Client: What chemical problem does this site pose?

Consultant: The target is a STAS/SEC14 domain-containing protein from Leeuwenhoekiella. The site is mostly helical and rich in leucine, methionine and aromatic residues, so a binder must cover an uneven, oily surface while accommodating the polar groups within it. Every structure and binding outcome here comes from computation, with nothing measured.

Client: The target sequence is: MGLRFFELGDKVLGFVATSKVNEQILEEVHEELEKRLKQHDKIRVYCENASGLPMSFKATMEDLLFKMKYKDRFEKIAIVSDTYSDKLRTKAECTFVRSQCHFFKCHNRTEALQWVSS

The starting design, a 69-residue minibinder, is: NSDEEKEKKKRERVKIVKEVIKSVIDQSGVDLTEERKELEKITDDDDVNDSFKRLEKIFDKVQKKILAN

Here is the predicted structure of the unmutated complex.
């Protein structure tokens, strides 16, 4: 299984992808996020790409559309990845959401978890 | 009616994806002149499905060049 998820308290939902982030992985992520959004007005999200592979175009498009659909429903978004293209994509995508949105490298995942929880 | 609404949403998606790719190109520090020109050729006059296929190709080229640097 190429995706794990976890919860930190009642506000943070986290995801770790260990395979290429494609549209199928994003579909699973979005299903879990929508379940949490039924219970809370705003949520915090930690997404880690631990695969070493950049997100596919189809996944990028689907994730961007999801973030725009729920643009007022996120407090904090932490993106964790080692690829430079994911960093640049995240910076571009953060301009389209109203939440605090930060990029971290995988070696800084503890800082990312502390930030998204704070 | 339903078809017109779906087309409008698809064109909005094309516009947003173009903006993201443009921002990635602009901030990369990598010579992506050819990819920028290809991106700018995609307009509302083009077929939406063709636009997405072209955007995917551009995205893949940009991603490869960034990863290679």
């Amino acid at each position: 299984m190429g995706l794990r998820f976890f919860e930190l308290g009642d506000k943070v939902l986290g995801f770790v992808a260990t395979s290429k982030v494609n549209e199928q992985i994003l579909e699973e992520v979005h299903e879990e996020l929508e379940k949490r959004l039924k219970q809370h007005d705003k949520i915090r999200v930690y997404c880690e790409n631990a695969s070493g592979l950049p997100m596919s175009f189809k996944a990028t498009m689907e994730d961007l559309l999801f973030k725009m659909k729920y643009k007022d429903r996120f407090e904090k978004i932490a993106i964790v990845s080692d690829t430079y293209s994911d960093k640049l994509r995240t910076k571009a995508e953060c301009t389209f959401v109203r939440s605090q949105c930060h990029f971290f490298k995988c070696h800084n995942r503890t800082e990312a978890l502390q930030w998204v929880s704070s | 009616n339903s078809d017109e609404e779906k087309e409008k949403k698809k064109r909005e998606r094309v516009k947003i994806v173009k903006e993201v790719i443009k921002s990635v190109i602009d901030q990369s520090g990598v010579d992506l002149t050819e990819e920028r020109k290809e991106l700018e050729k995609i307009t509302d006059d083009d077929d939406v499905n063709d636009s997405f296929k072209r955007l995917e190709k551009i995205f893949d080229k940009v991603q490869k060049k960034i990863l290679a640097n």

How do they meet?

Consultant: The binder's first and third helices form the modelled interface. Each round mutates the incumbent, meaning the best binder so far, and is compared with it.

Client: The opening round puts leucine in place of Ser28, which grazes target Tyr84 and Leu88 from the first helix. What happens?

Consultant: The modelled interaction gets much weaker, and no reliable bound arrangement emerges. Although the neighbours are hydrophobic, there may be too little room for a larger side chain.

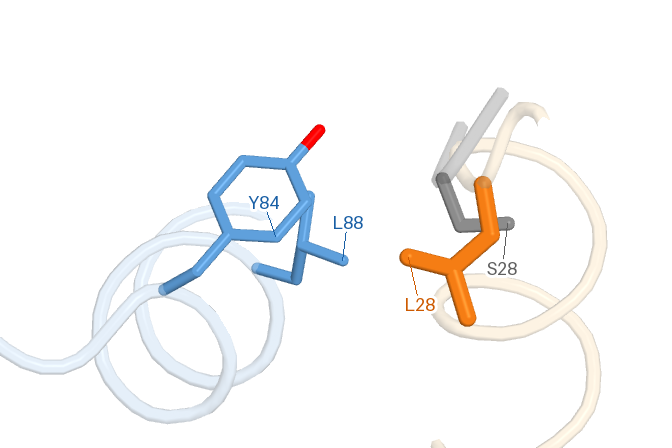
Leucine in place of Ser28 near target Tyr84 and Leu88, with the old side chain gray, the new one orange and target residues blue. In every panel, a dashed line is a polar contact in that particular model; some don't hold up in repeat predictions, and the text doesn't count them.

Client: What about leucine in place of Phe59, which rests against target Phe57 and Thr60 from the third helix?

Consultant: That is predicted to weaken binding greatly, leaving the placement uncertain. Leucine remains hydrophobic, so the ring's breadth and flat shape probably matter.

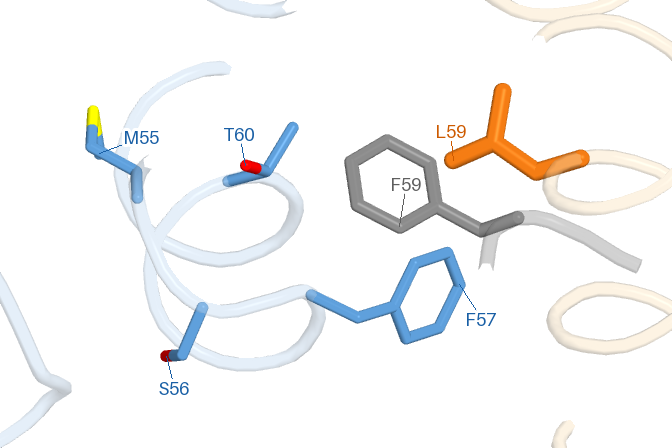
Leucine in place of Phe59, with target Met55, Ser56, Phe57 and Thr60.

Client: Val17, in the first helix, also touches target Phe57. How does glutamine in place of Val17 fare?

Consultant: This variant is predicted to bind far more weakly, with no dependable docking. A long, polar side chain may fit poorly against this oily patch.

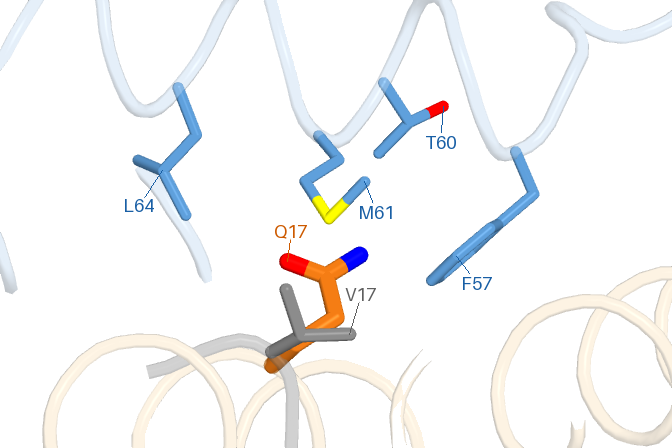
Glutamine in place of Val17, with target Phe57, Thr60, Met61 and Leu64.

Client: And alanine in place of Val17, at that same contact?

Consultant: The modelled interaction gets stronger, and Ala17 is carried forward. It touches both target Phe57 and Met61. Binder Ile16 also reaches target Met61, though binder Val20 loses its hold on target Phe96. A lone methyl group, which also suits a helix, plausibly lets the surfaces settle closer.

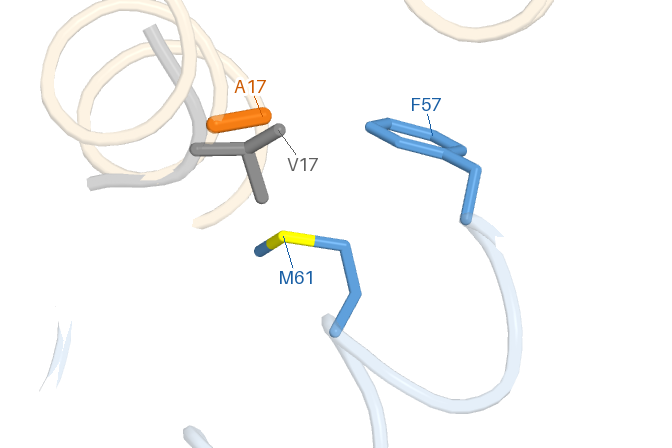
Alanine in place of Val17, beside target Phe57 and Met61.

Client: Next is isoleucine in place of Gly29, a loop residue with no lasting target contact.

Consultant: Predicted binding weakens sharply, and the complex cannot be placed with confidence. Contacts do not explain this. Glycine can adopt backbone angles that isoleucine resists, and the loop may need them.

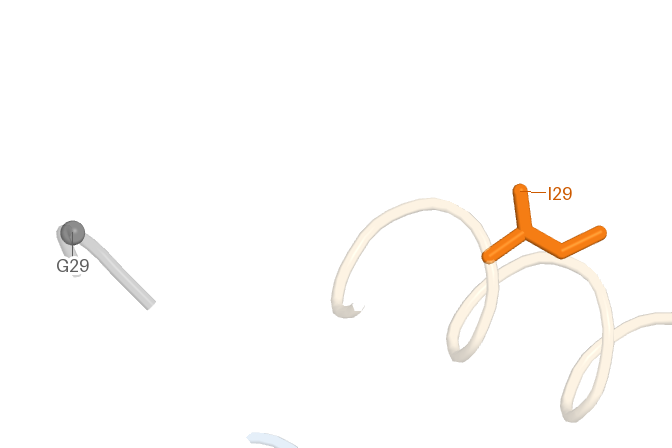
Isoleucine in place of Gly29, overlaid on the earlier design's pose, with no target residue near enough to draw.

Client: How about histidine in place of Val20, in the first helix, which now only skims target Leu64, Ala92 and Phe96?

Consultant: It is predicted to strengthen binding greatly, so His20 joins the incumbent. The ring meets target Thr60, Leu64 and Arg89, while binder Gln27 gains target Lys91 and binder Phe59 gains target Ser56 and Thr60. Histidine seems to fill space that valine leaves open, and its partly polar ring may suit these mixed surroundings.

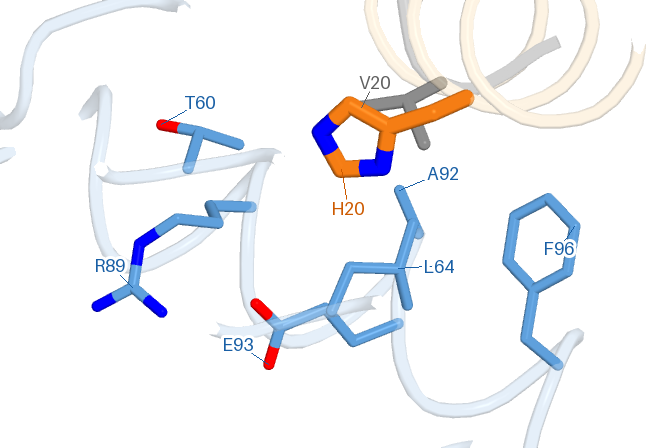
Histidine in place of Val20, among target Thr60, Leu64, Arg89, Ala92, Glu93 and Phe96.

Client: One round combines valine in place of Ile16, isoleucine in place of Glu19 and alanine in place of Glu56. Ile16 touches target Met61, Leu64, Met68 and Phe96; Glu19 touches target Phe96, and Glu56 target Phe57.

Consultant: Together they make the modelled interaction much weaker. Val16 keeps only target Leu64 and Met68, Ile19 scarcely reaches target Phe96, and Ala56 retains its contact. Binder Gln63 also loses its hydrogen bond to the backbone of target Met55. Thinner coverage of target Phe96 may contribute, but no mutation is isolated.

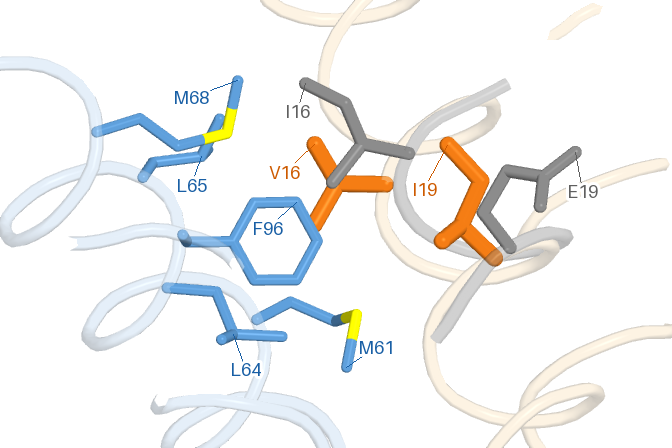
Valine in place of Ile16 and isoleucine in place of Glu19, with target Met61, Leu64, Leu65, Met68 and Phe96.

Client: Then come phenylalanine in place of Ile16, phenylalanine in place of Ala17 and tryptophan in place of Ser28. Ile16 has the contacts just described, Ala17 meets target Phe57 and Met61, and Ser28's backbone hydrogen-bonds to target Tyr84.

Consultant: The trio is predicted to bind much more weakly. Trp28 lies against target Tyr84 and Leu88 without that bond, Phe16 loses target Met61, and Phe17 loses target Phe57. The added bulk may prop the surfaces apart, though the blame cannot be divided.

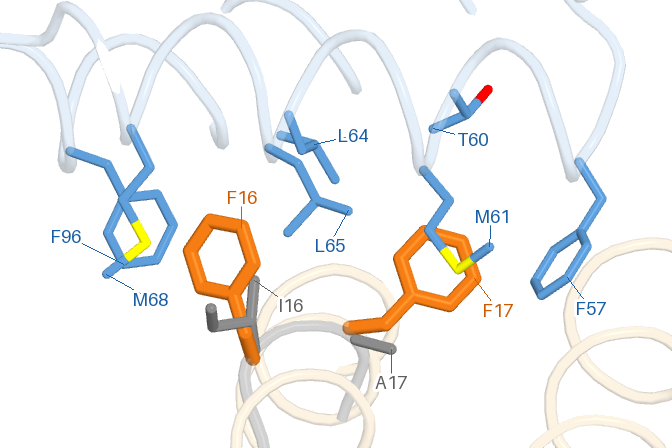
Phenylalanine in place of both Ile16 and Ala17, with target residues including Phe57, Met61, Leu64, Met68 and Phe96.

Client: What does glutamine in place of Phe59 do, now that the ring spans target Ser56, Phe57 and Thr60?

Consultant: A large weakening is predicted. Gln59 keeps only target Phe57, and binder Gln63 loses both target Pro54 and its bond to target Met55. Taken with the leucine result, this suggests that the ring seats the third helix beside the target's loop.

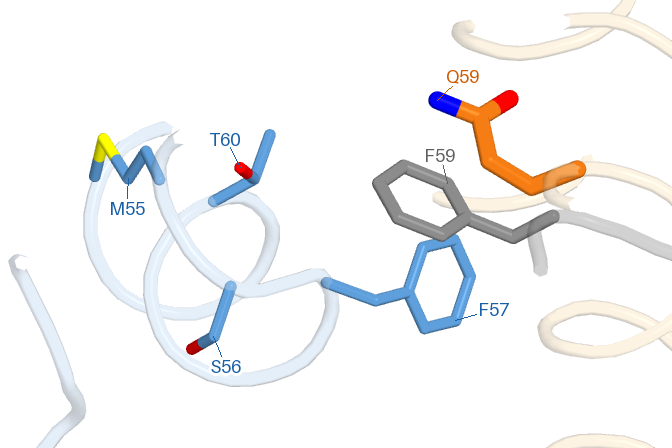
Glutamine in place of Phe59, with target Met55, Ser56, Phe57 and Thr60.

Client: And glutamine in place of Ala17, which sits against target Phe57 and Met61?

Consultant: The modelled interaction gets far weaker, with no trustworthy complex. Even with His20 present, this position appears to want something small and nonpolar.

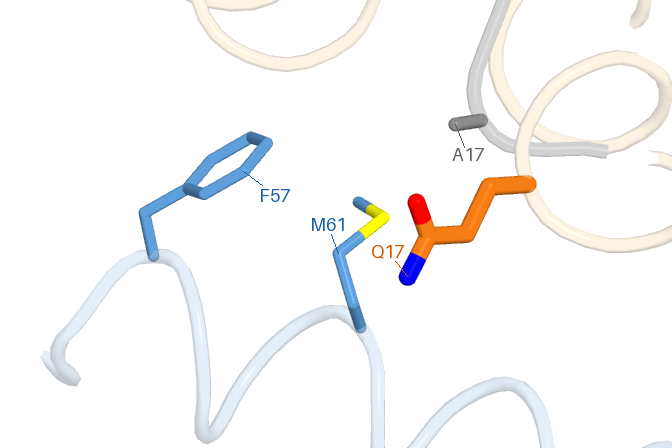
Glutamine in place of Ala17, beside target Phe57 and Met61.

Client: Consider aspartate in place of Glu19, threonine in place of Val48 and leucine in place of Phe52. Glu19 touches target Phe96. In the third helix, Val48 has no persistent partner and Phe52 touches target Phe57.

Consultant: This set is predicted to weaken binding. Asp19 loses its contact, Thr48 makes none, and Leu52 only brushes target Phe57. Shorter side chains may leave both target rings less covered, but the individual effects are unknown.

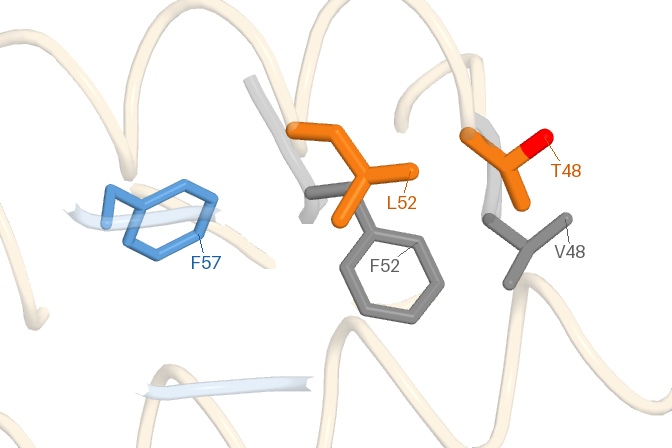
Leucine in place of Phe52 and threonine in place of Val48, with target Phe57.

Client: In the first helix, what about glutamate in place of Arg13, leucine in place of Lys22 and isoleucine in place of Ser23? Arg13 touches target Leu65, Lys22 has no regular partner, and Ser23 touches target Ala92.

Consultant: The design is predicted to bind more tightly, and all three mutations are kept. Glu13 still meets target Leu65, Leu22 stays clear, and Ile23 covers target Ala92 and Thr95. Binder His20 trades target Thr60 for Ala92, while binder Ile16 loses target Met61. Isoleucine's added nonpolar surface is a plausible contributor, although credit belongs to the group.

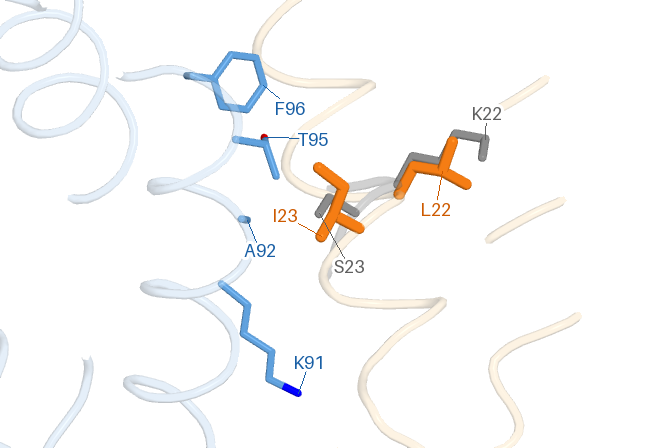
Isoleucine in place of Ser23 and leucine in place of Lys22, with target Lys91, Ala92, Thr95 and Phe96.

Client: How does arginine in place of Ser28 fare, given that serine's backbone hydrogen-bonds to target Tyr84?

Consultant: The modelled interaction gets weaker. Arg28 makes only glancing contact with target Tyr84, the bond disappears, and binder His20 loses target Arg89. As with leucine, a larger residue may hinder close approach at this end of the helix.

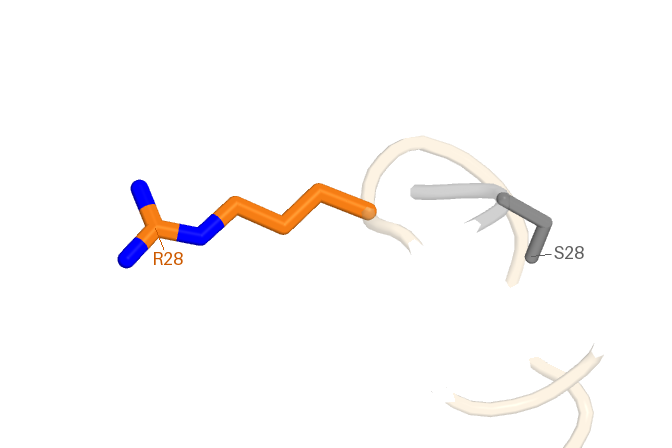
Arginine in place of Ser28, with the old binder overlaid on the new pose and no target residue near enough to draw.

Client: Another round brings alanine in place of Ile23, methionine in place of Gln27 and serine in place of Ile66. Ile23 touches target Ala92 and Thr95, Gln27 target Lys91, and Ile66, in the third helix, target Tyr84 and Leu88.

Consultant: Weaker binding is predicted. Met27 adds target Ala92, but Ala23 gives up target Thr95 and Ser66 hardly reaches either former partner. Removing two isoleucines probably costs more hydrophobic contact than methionine supplies, though none is tested alone.

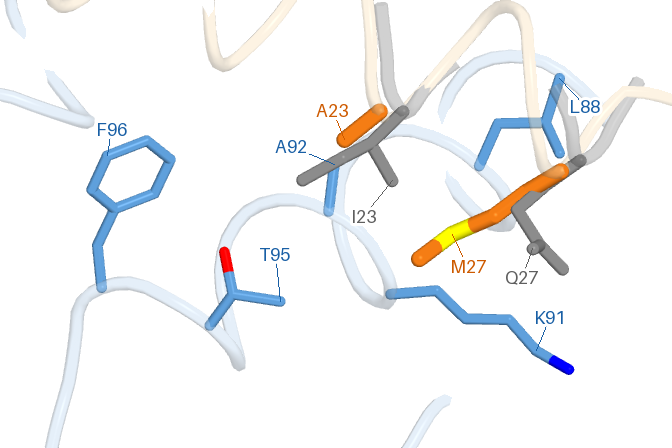
Methionine in place of Gln27 and alanine in place of Ile23, with target Leu88, Lys91, Ala92, Thr95 and Phe96.

Client: What about tyrosine in place of Glu19, which lies against target Phe96?

Consultant: That is predicted to weaken binding severely, and no convincing bound position remains. A nearby aromatic residue does not guarantee stacking. Glutamate's length and charge may suit this spot, but the contacts do not settle why.

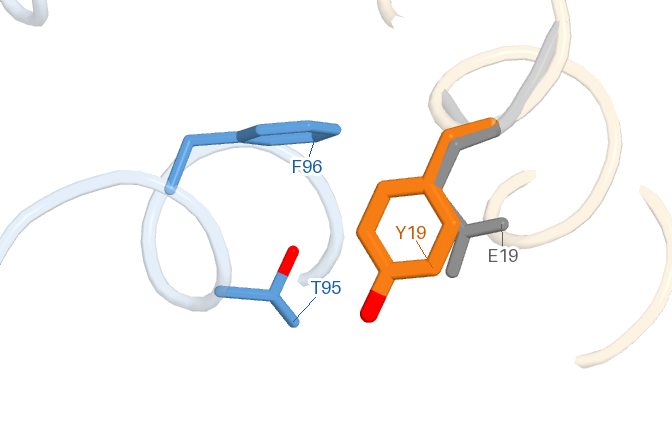
Tyrosine in place of Glu19, overlaid on the earlier design's pose, with target Thr95 and Phe96.

Client: And alanine in place of Glu56 by itself, where the old residue touches target Phe57?

Consultant: The modelled interaction is essentially unchanged, so the incumbent keeps Glu56. Alanine maintains the contact, suggesting that the carboxylate adds little. It also hints that the earlier trio containing Ala56 suffers from its other mutations, although the background differs.

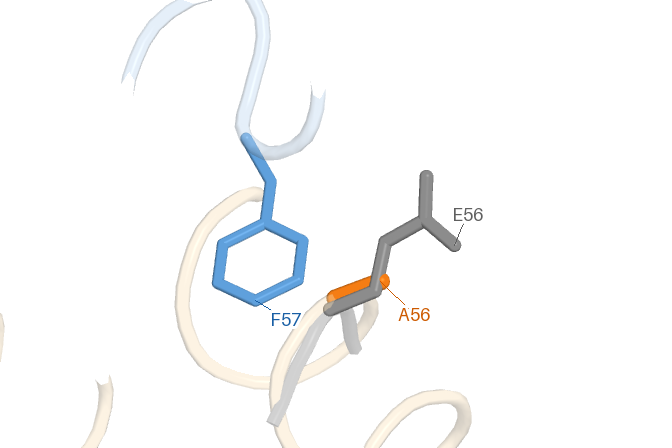
Alanine in place of Glu56, beside target Phe57.

Client: Now take glutamine in place of Glu19, valine in place of Leu55 and methionine in place of Gln63. Glu19 touches target Phe96. In the third helix, Leu55 touches target Phe57, while Gln63 meets target Pro54 and hydrogen-bonds to the backbone of target Met55.

Consultant: This variant is predicted to bind far more weakly, and it docks differently. Gln19 has no stable partner, Val55 retains target Phe57, and Met63 moves to target Leu64 and Ala92. Methionine cannot replace the amide's hydrogen bond, which may help fix the orientation, but the other mutations could also contribute.

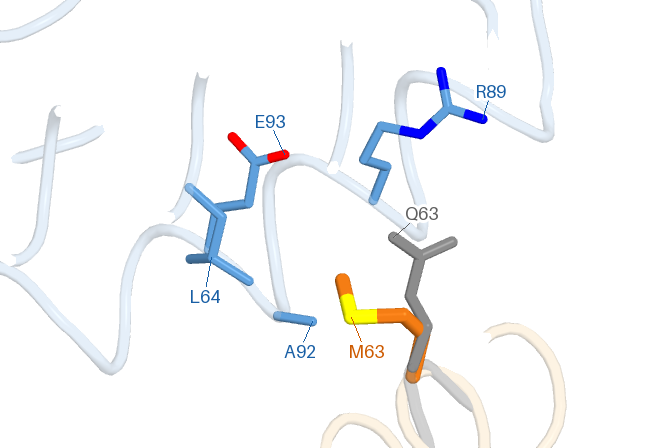
Methionine in place of Gln63, with the old binder overlaid on the new pose and target Leu64, Arg89, Ala92 and Glu93 shown.

Client: Which design comes out best overall?

Consultant: The one carrying Glu13, Ala17, His20, Leu22 and Ile23. It is predicted to bind far more tightly than the start, with a confidently modelled interface.

Its sequence is: NSDEEKEKKKREEVKIAKEHILIVIDQSGVDLTEERKELEKITDDDDVNDSFKRLEKIFDKVQKKILAN

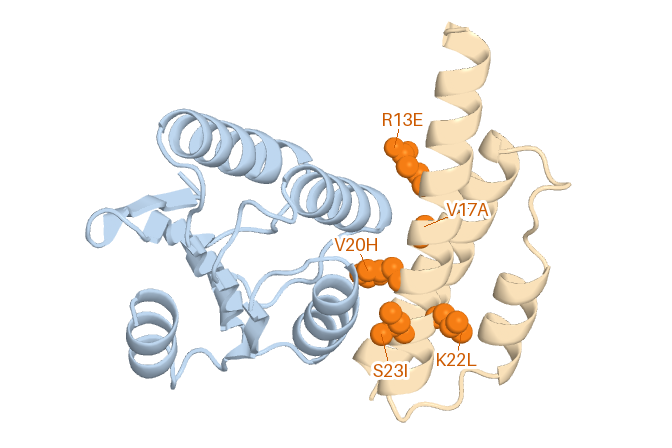
The whole final complex, with the target pale blue, the binder pale orange and side chains that differ from the start as orange spheres.

Client: So what does this target want from a binder?

Consultant: The predictions favor side chains sized to each hollow. The clearest preferences are a small, nonpolar binder residue at 17 against target Phe57 and Met61, histidine at 20 among target Leu64, Arg89, Ala92 and Phe96, and phenylalanine at 59 across target Ser56, Phe57 and Thr60.

Evidence from combined mutations more tentatively favors binder isoleucines at 16, 23 and 66, Phe52 against target Phe57, and Gln63 bonded to the backbone of target Met55. Binder position 56 tolerates alanine, while Glu19 is best retained beside target Phe96.

The predictions argue against glutamine at binder position 17, losing the ring at 59, enlarging Ser28, or putting isoleucine in place of the loop's Gly29. Extra hydrophobic bulk appears useful only where there is room for it.